Side-chain swaps in a nanobody against an XRE-family helix-turn-helix domain

Our target was the helix-turn-helix domain of a bacterial DNA-binding transcriptional regulator of the XRE family. The site was a mostly helical surface, formed by stretches near the two ends of the chain.

The target sequence: MPASSNLTLFGKTVRRLREELGYSQEELAERAGLHRNYVGGVERGERNIALDNIVKLAKALSVRSRDLFQSLP

The starting nanobody: QVQLQESGGGLVQAGGSLRLSCAASGFTSIPIFMGWYRQAPGKEREFVAAIYSDGTTVYADSVKGRFTISRDNAKNTVYLQMNSLKPEDTAVYYCAALGRSGGLWRLYWGQGTQVTVSS

The two are predicted to dock like this:
Amino acid sequence: MPASSNLTLFGKTVRRLREELGYSQEELAERAGLHRNYVGGVERGERNIALDNIVKLAKALSVRSRDLFQSLP
Amino acid sequence: QVQLQESGGGLVQAGGSLRLSCAASGFTSIPIFMGWYRQAPGKEREFVAAIYSDGTTVYADSVKGRFTISRDNAKNTVYLQMNSLKPEDTAVYYCAALGRSGGLWRLYWGQGTQVTVSS
Repeated sequence: MPASSNLTLFGKTVRRLREELGYSQEELAERAGLHRNYVGGVERGERNIALDNIVKLAKALSVRSRDLFQSLP
Repeated sequence: QVQLQESGGGLVQAGGSLRLSCAASGFTSIPIFMGWYRQAPGKEREFVAAIYSDGTTVYADSVKGRFTISRDNAKNTVYLQMNSLKPEDTAVYYCAALGRSGGLWRLYWGQGTQVTVSS
């Protein structure tokens, strides 16, 4: 199932932030309190993202959740 | 202090082209992405295109095949080549960048440049 442009934008943003921090997907998942498969799916643009999980990801990525939200339409 | 300065907007006839530029300064590292959003009167701001630090790009469906985003990392400048312009492309175009000037990553916005496409 092809990802929408909005999910692709968000997923690539998460991936780039994680890579800038030097985290593996497993390390990001651990820090965010999420499953590794969830993180992988998010980064590939394959998952809708619940609000609570955006907050968890933002904290783990050292970015404000507001700024991560604003990258979505 | 971070600044994003758009240029290249203006009035153009339908079918024409414009090239927007956004020069960035004040970041301590290359932004995660730089891109373009637009807002027409009475509408919500919408995503247009983005280019990531690794060179990959994302486009809104409404502009695919007509718009091309590119980046000169040495100049911290992103460009939007807009071809085959339509009246519905009329909007204020905002440059955006996810970057940092020390501290946390933040989304920064330019002041916008007007693009008007007449029929």

Residue numbers run sequentially along each chain and follow no antibody scheme. One side of the target's site included the helical residues S5, T8, L9, K12, T13, R16, L17 and E20. The other included D67, Q70 and S71, also helical, and V63, R64 and P73 in loops.

All the structures and binding effects here came from computation, not from measurement. At each step, a swap was made in the best design so far, the incumbent, and judged against it.

1. L104D, in CDR3, was predicted to be neutral, and the starting design remained the incumbent. Leucine had rested against the target's S62, and aspartate did the same. Since a charged group could stand in for a hydrocarbon, this contact probably owed little to hydrophobic burial.

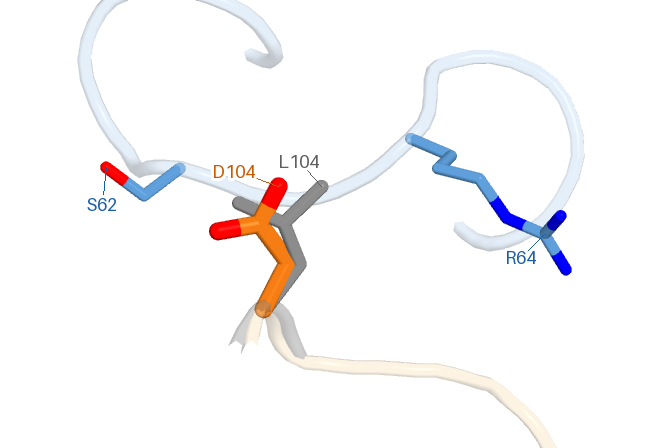
L104D beside target S62 and R64, with the old side chain in gray, the new one in orange and the target's residues in blue. Each close-up shows one of several predicted models, with close polar atoms joined by dashes; the text follows the consensus of the predictions, so the two can differ.

2. With I32E, in CDR1, predicted affinity was far lower. Isoleucine had lain against the target's R16 and L17, whereas the variant could not be placed reliably. Glutamate might seem a natural partner for arginine, but burying its charge beside a leucine probably cost more than any pairing could repay.

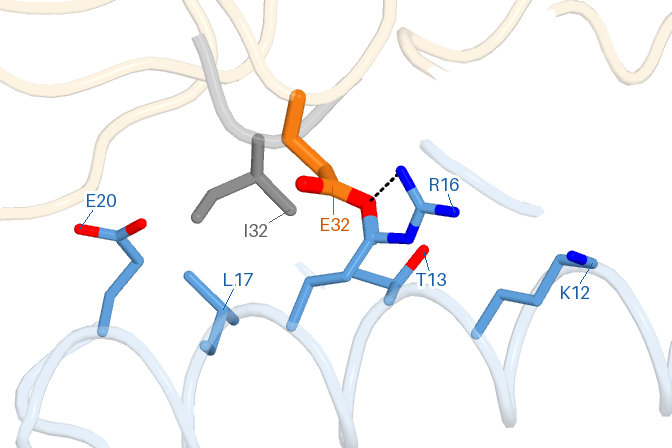
I32E with target K12, T13, R16, L17 and E20.

3. The CDR3 swap W105V was predicted to be tolerated, though it was not kept. Tryptophan had touched the target's L17, E20 and V63; valine retained the hydrophobic partners and let go of E20. Some contacts shifted elsewhere, but the large indole ring appeared unnecessary for covering this patch.

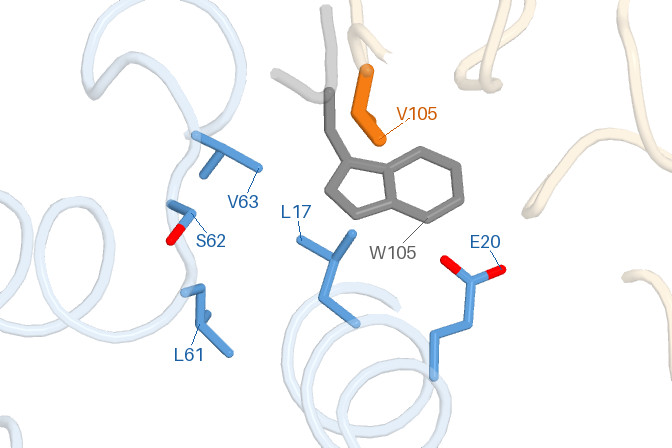
W105V among target L17, E20, L61, S62 and V63.

4. The modelled interaction got weaker with L98Y, also in CDR3. Leucine had met the target's L17, a natural hydrophobic pairing. The tyrosine variant had no dependable placement, so crowding by its larger, rigid ring was only a possible explanation.

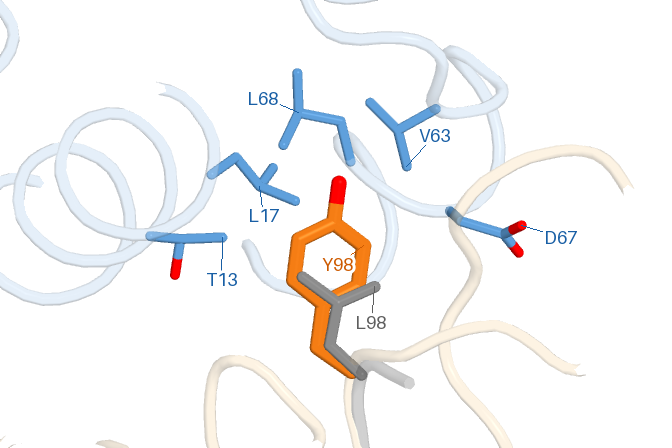
L98Y laid onto the earlier design's pose, with target T13, L17, V63, D67 and L68.

5. T56G, in CDR2, left predicted affinity about where it was, and the incumbent stayed. Threonine had only grazed the target's K12, as did glycine. At this stage, the side chain seemed to have little interaction to lose.

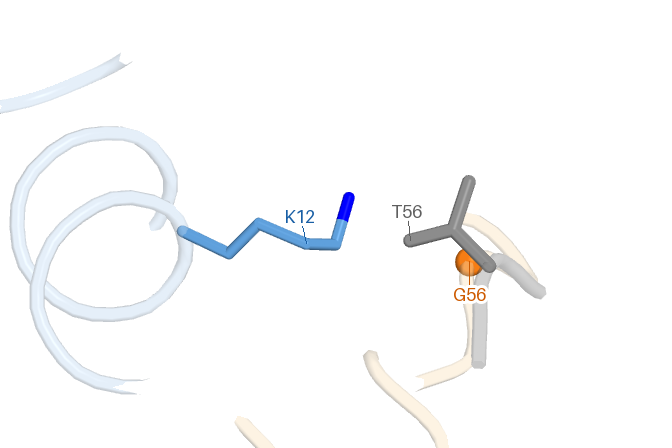
T56G next to target K12.

6. D54E, in the same loop, was predicted to be neutral. Aspartate had scarcely reached the target's R16, while the longer glutamate lay against it and formed a salt bridge. Among other shifts, the binder's Y37 lost its hydrogen bond to the backbone of target S71. Gains and losses may have cancelled, and the swap was not kept.

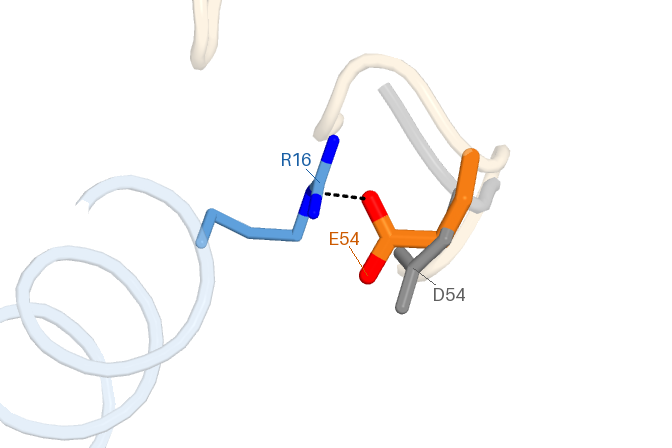
D54E and target R16.

7. By the model, S53Q in CDR2 was about as likely to bind as the incumbent, so serine stayed. Both polar side chains hydrogen-bonded to the target's R16, which suggested some latitude in length. The binder's F33 and Y37 lost their contacts with target S71, at no evident net cost.

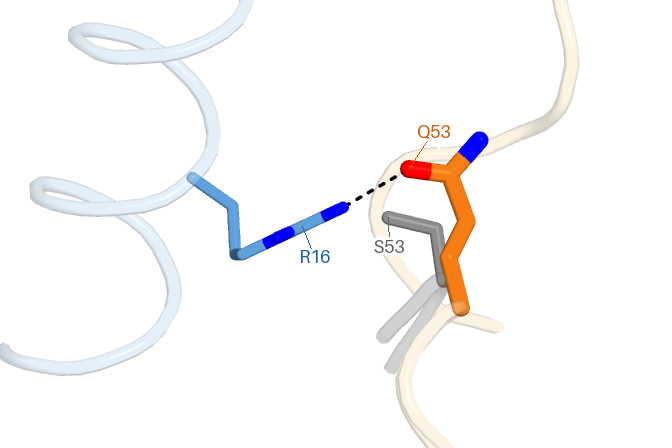
S53Q beside target R16.

8. L107V, in CDR3, was predicted to be damaging. Leucine had leaned on the target's D67 and Q70, and with valine the binding arrangement became uncertain. Valine is shorter and branches closer to the backbone, so it may have failed to reach across to that helix.

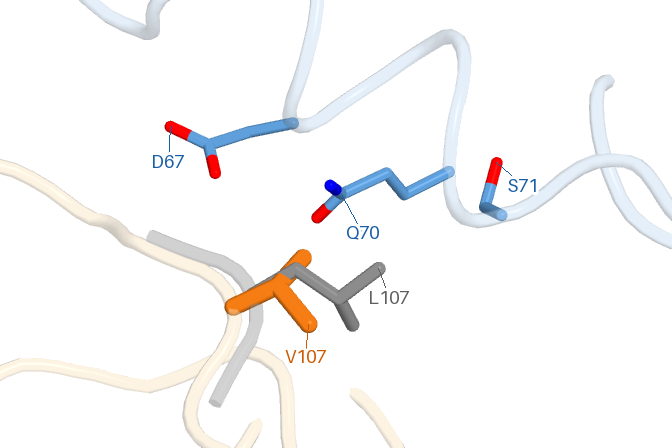
L107V with target D67, Q70 and S71.

9. Predicted affinity was lower for V58P, in CDR2. Valine had nestled among the target's S5, T8, L9 and K12. No trustworthy complex emerged for the variant, but proline restricts the backbone and removes its amide hydrogen, either of which could have disturbed that fit.

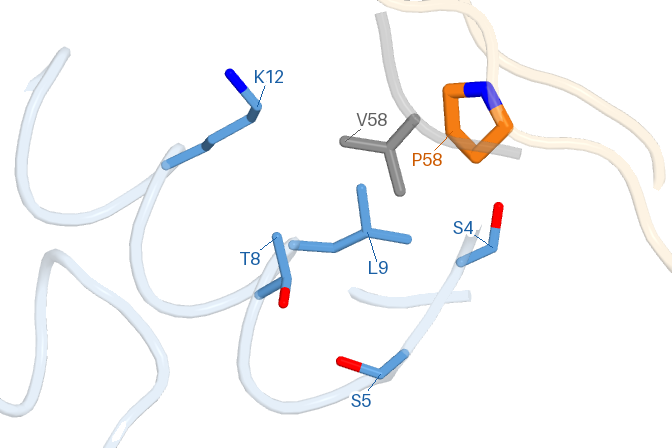
V58P among target S4, S5, T8, L9 and K12.

10. L107F was predicted to be advantageous, and this variant became the incumbent. Phenylalanine kept leucine's contacts with the target's D67 and Q70 and extended to S71, while its backbone hydrogen-bonded to D67. Elsewhere, target L9 traded contact with the binder's V58 for contact with F33. A broad ring plausibly covered the helix around Q70 better, consistent with the loss seen for the smaller valine.

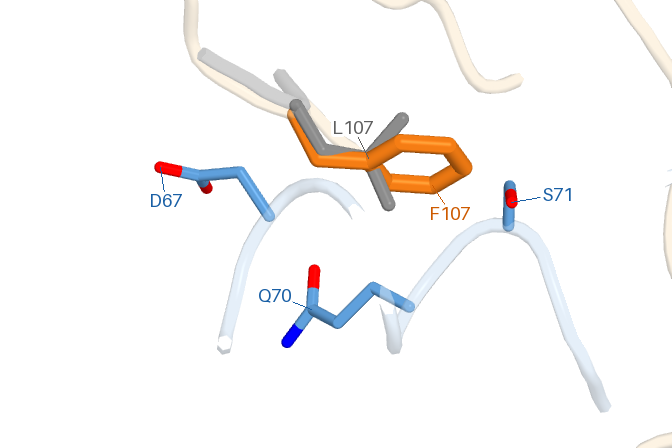
L107F alongside target D67, Q70 and S71.

11. The modelled interaction got stronger with W105L, which joined L107F in the incumbent. Leucine held on to the target's L17 and V63 and gave up E20, which now formed a salt bridge with the binder's R100, although a few nonpolar contacts were lost elsewhere. Leucine may have left room for that bridge while filling the patch better than valine had, though valine was tried before F107 was present.

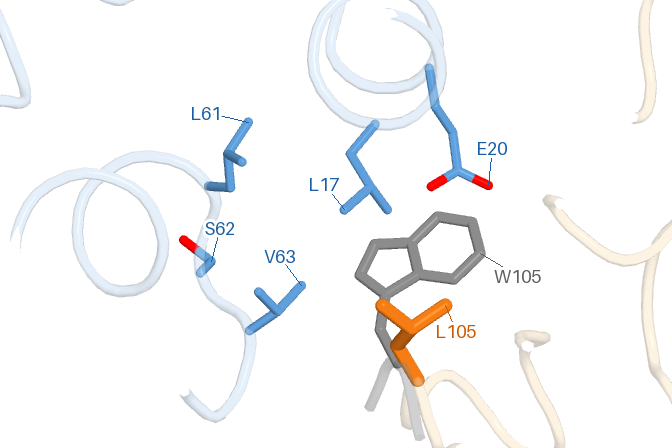
W105L with target L17, E20, L61, S62 and V63.

12. F107K was predicted to be deleterious. Lysine still touched the target's Q70 and hydrogen-bonded to its backbone, but phenylalanine's contact with S71 and backbone bond to D67 disappeared. The binder's L105 also came away from target V63. A slender, charged chain apparently seated CDR3 less well than the ring.

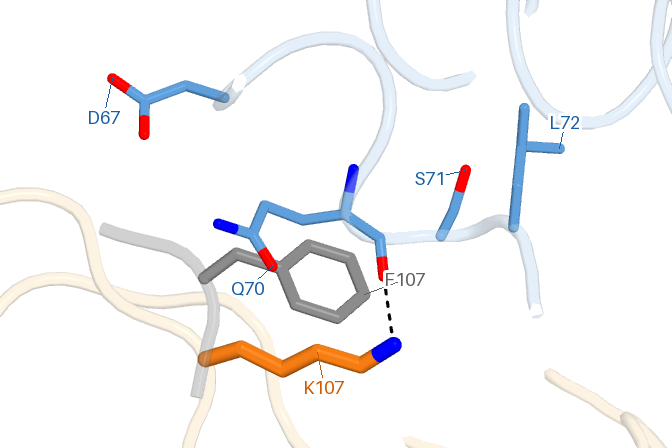
F107K beside target D67, Q70, S71 and L72.

13. R106K, in CDR3, made the nanobody less likely to bind, by the model. Arginine had lain against the target's R64 despite their shared positive charge, while lysine only brushed R64 and D67. The flat guanidinium groups of arginines can stack, so shape may have supplied something that charge alone could not.

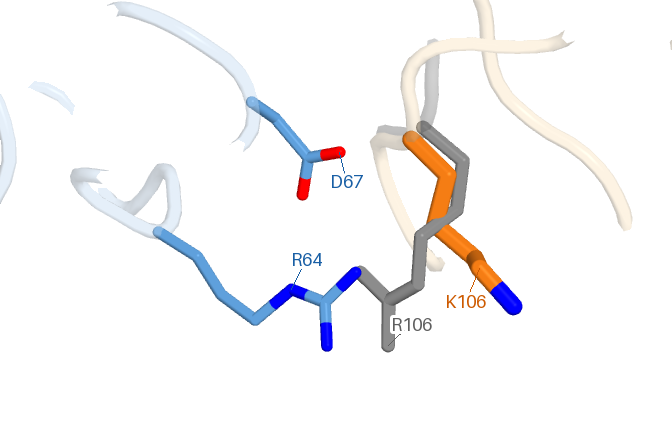
R106K with target R64 and D67.

14. V58Q was predicted to be severely damaging. In the incumbent, valine sat against the target's T8, L9 and K12; with glutamine, no convincing arrangement was found. Taken with the proline result, this suggested a need for a compact, nonpolar side chain on an ordinary backbone.

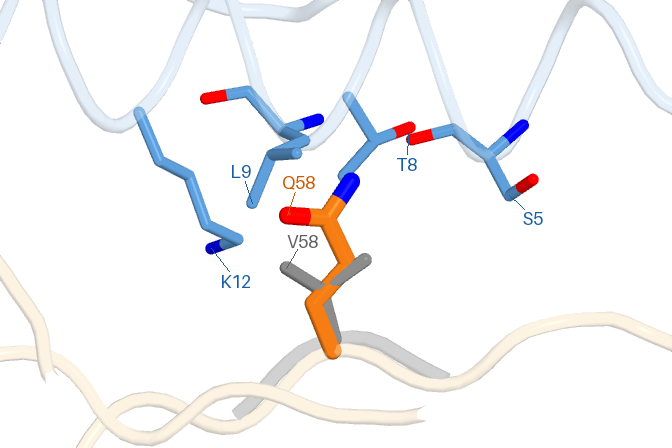
V58Q laid onto the earlier design's pose, with target S5, T8, L9 and K12.

15. For F33S, in CDR1, predicted affinity was lower. Phenylalanine had contacted the target's S71, but serine found no consistent partner, and the nanobody sat differently on the target. The ring may therefore have helped set the orientation of the whole binder.

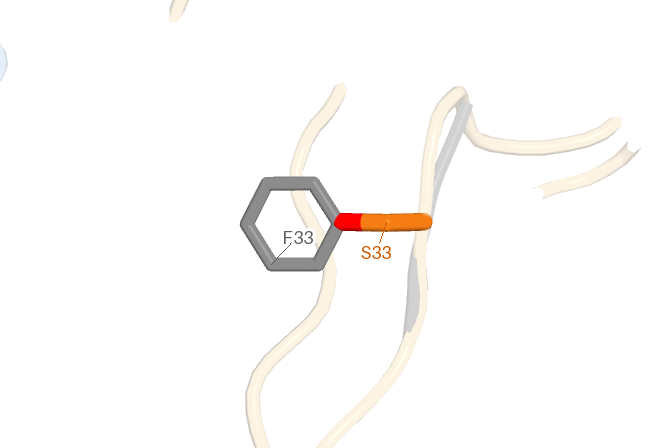
F33S with the old binder laid onto the new pose, where no target residue was near enough to draw.

16. The modelled interaction got much weaker with R106G. Arginine's contact with the target's R64 vanished, and glycine made no lasting contact in its place. Over in CDR2, the binder's Y52 also stopped resting against target T13 and R16. Removing the side chain, and perhaps loosening the loop, seemed to cost far more than relieving the charge repulsion could save.

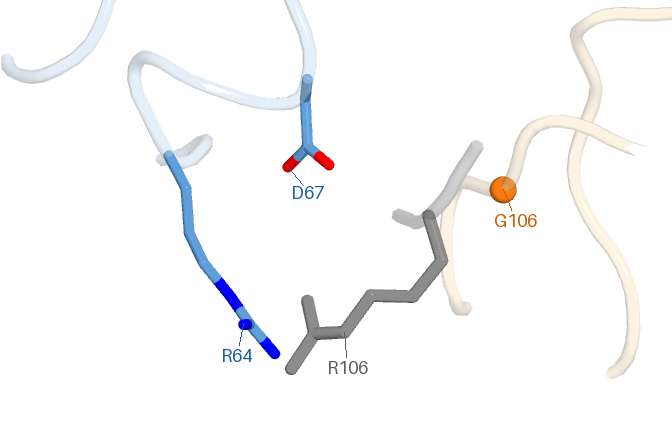
R106G near target R64 and D67.

17. Y52V, in CDR2, was predicted to be strongly beneficial and entered the incumbent. Tyrosine had spanned the target's L9, K12, T13 and R16, with hydrogen bonds to T13 and the L9 backbone. Valine touched only K12, and some other contacts were lost too. However, the backbone of binder I30 now hydrogen-bonded to target R16, binder I32 reached target T13, and binder F33 reached target L9. The bulky tyrosine, for all its contacts, may have been keeping CDR1 from settling against the helix.

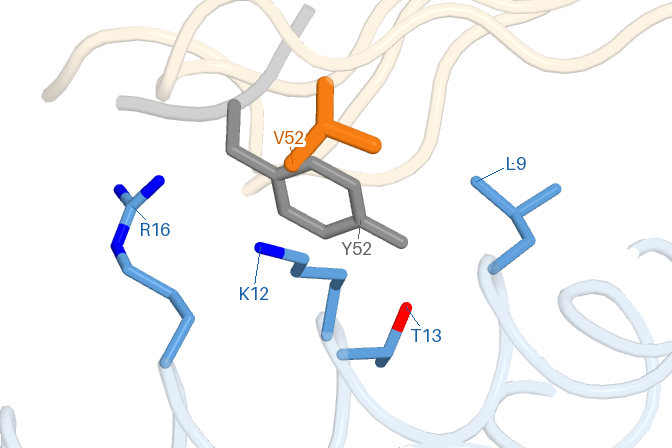
Y52V among target L9, K12, T13 and R16.

18. By the model, L98F was far less likely to bind than the incumbent. Leucine by now lay against the target's D67, whereas phenylalanine touched T13, Q70 and S71. Despite some gains elsewhere, binder I32 parted from target L17, and binder L105 from target V63. The ring appeared to win its own contacts by prying apart more valuable hydrophobic ones.

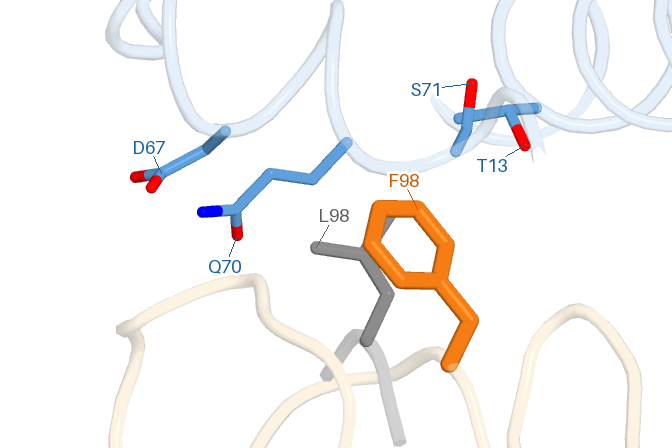
L98F with target T13, D67, Q70 and S71.

19. L98H was predicted to be deleterious, and the incumbent stood. Histidine replaced leucine's contact with the target's D67 by a hydrogen bond to that residue's backbone. Once again, the binder's I32 and L105 lost target L17 and V63, respectively. Every ring tried here did worse than leucine, which pointed to a problem of shape, though the contacts did not explain why phenylalanine fared worst.

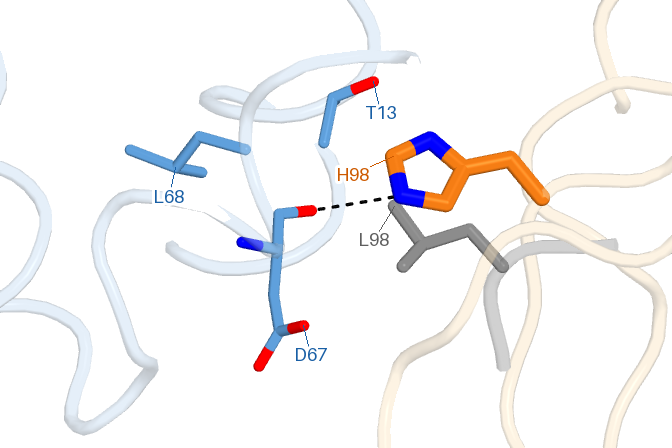
L98H beside target T13, D67 and L68.

The best design overall was Y52V + W105L + L107F, with a confidently modelled interface and a predicted affinity far higher than that of the start.

Its sequence: QVQLQESGGGLVQAGGSLRLSCAASGFTSIPIFMGWYRQAPGKEREFVAAIVSDGTTVYADSVKGRFTISRDNAKNTVYLQMNSLKPEDTAVYYCAALGRSGGLLRFYWGQGTQVTVSS

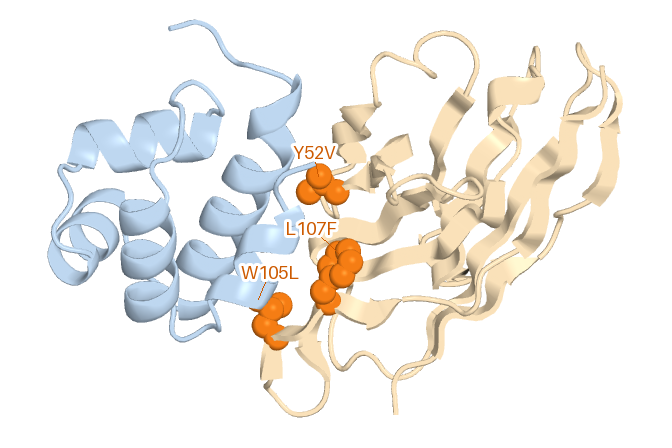
The whole final complex, with the target in pale blue, the binder in pale orange and the side chains of Y52V + W105L + L107F as orange spheres.

So what did this target want from a binder? Along the helix bearing its L9, T13 and L17, the predictions favored nonpolar side chains of the proper size: the binder's I32 and aromatic F33, with compact valines at 52 and 58. Polar contacts accompanied them in the final model, from binder S53 and the I30 backbone to target R16, and from binder D54 and T56 to target K12. Positions 53, 54 and 56 looked forgiving, as did 104, although all were varied only in the starting design.

In CDR3, the predictions favored leucine at 98, leucine at 105 against the target's L17 and V63, and phenylalanine at 107 against its Q70. They also favored arginine at 106, which in the final model lay against target R64 and formed a salt bridge with D67, while the binder's R100 paired with target E20.

The changes to avoid, by the model, were a negative charge at binder position 32, serine at 33, proline or glutamine at 58, a ring at 98, lysine or glycine at 106, and valine or lysine at 107. Size had to be judged place by place: the predictions favored an aromatic ring at 33 and 107, but a smaller aliphatic side chain at 52, 98 and 105, apparently because it let other binder residues reach the target.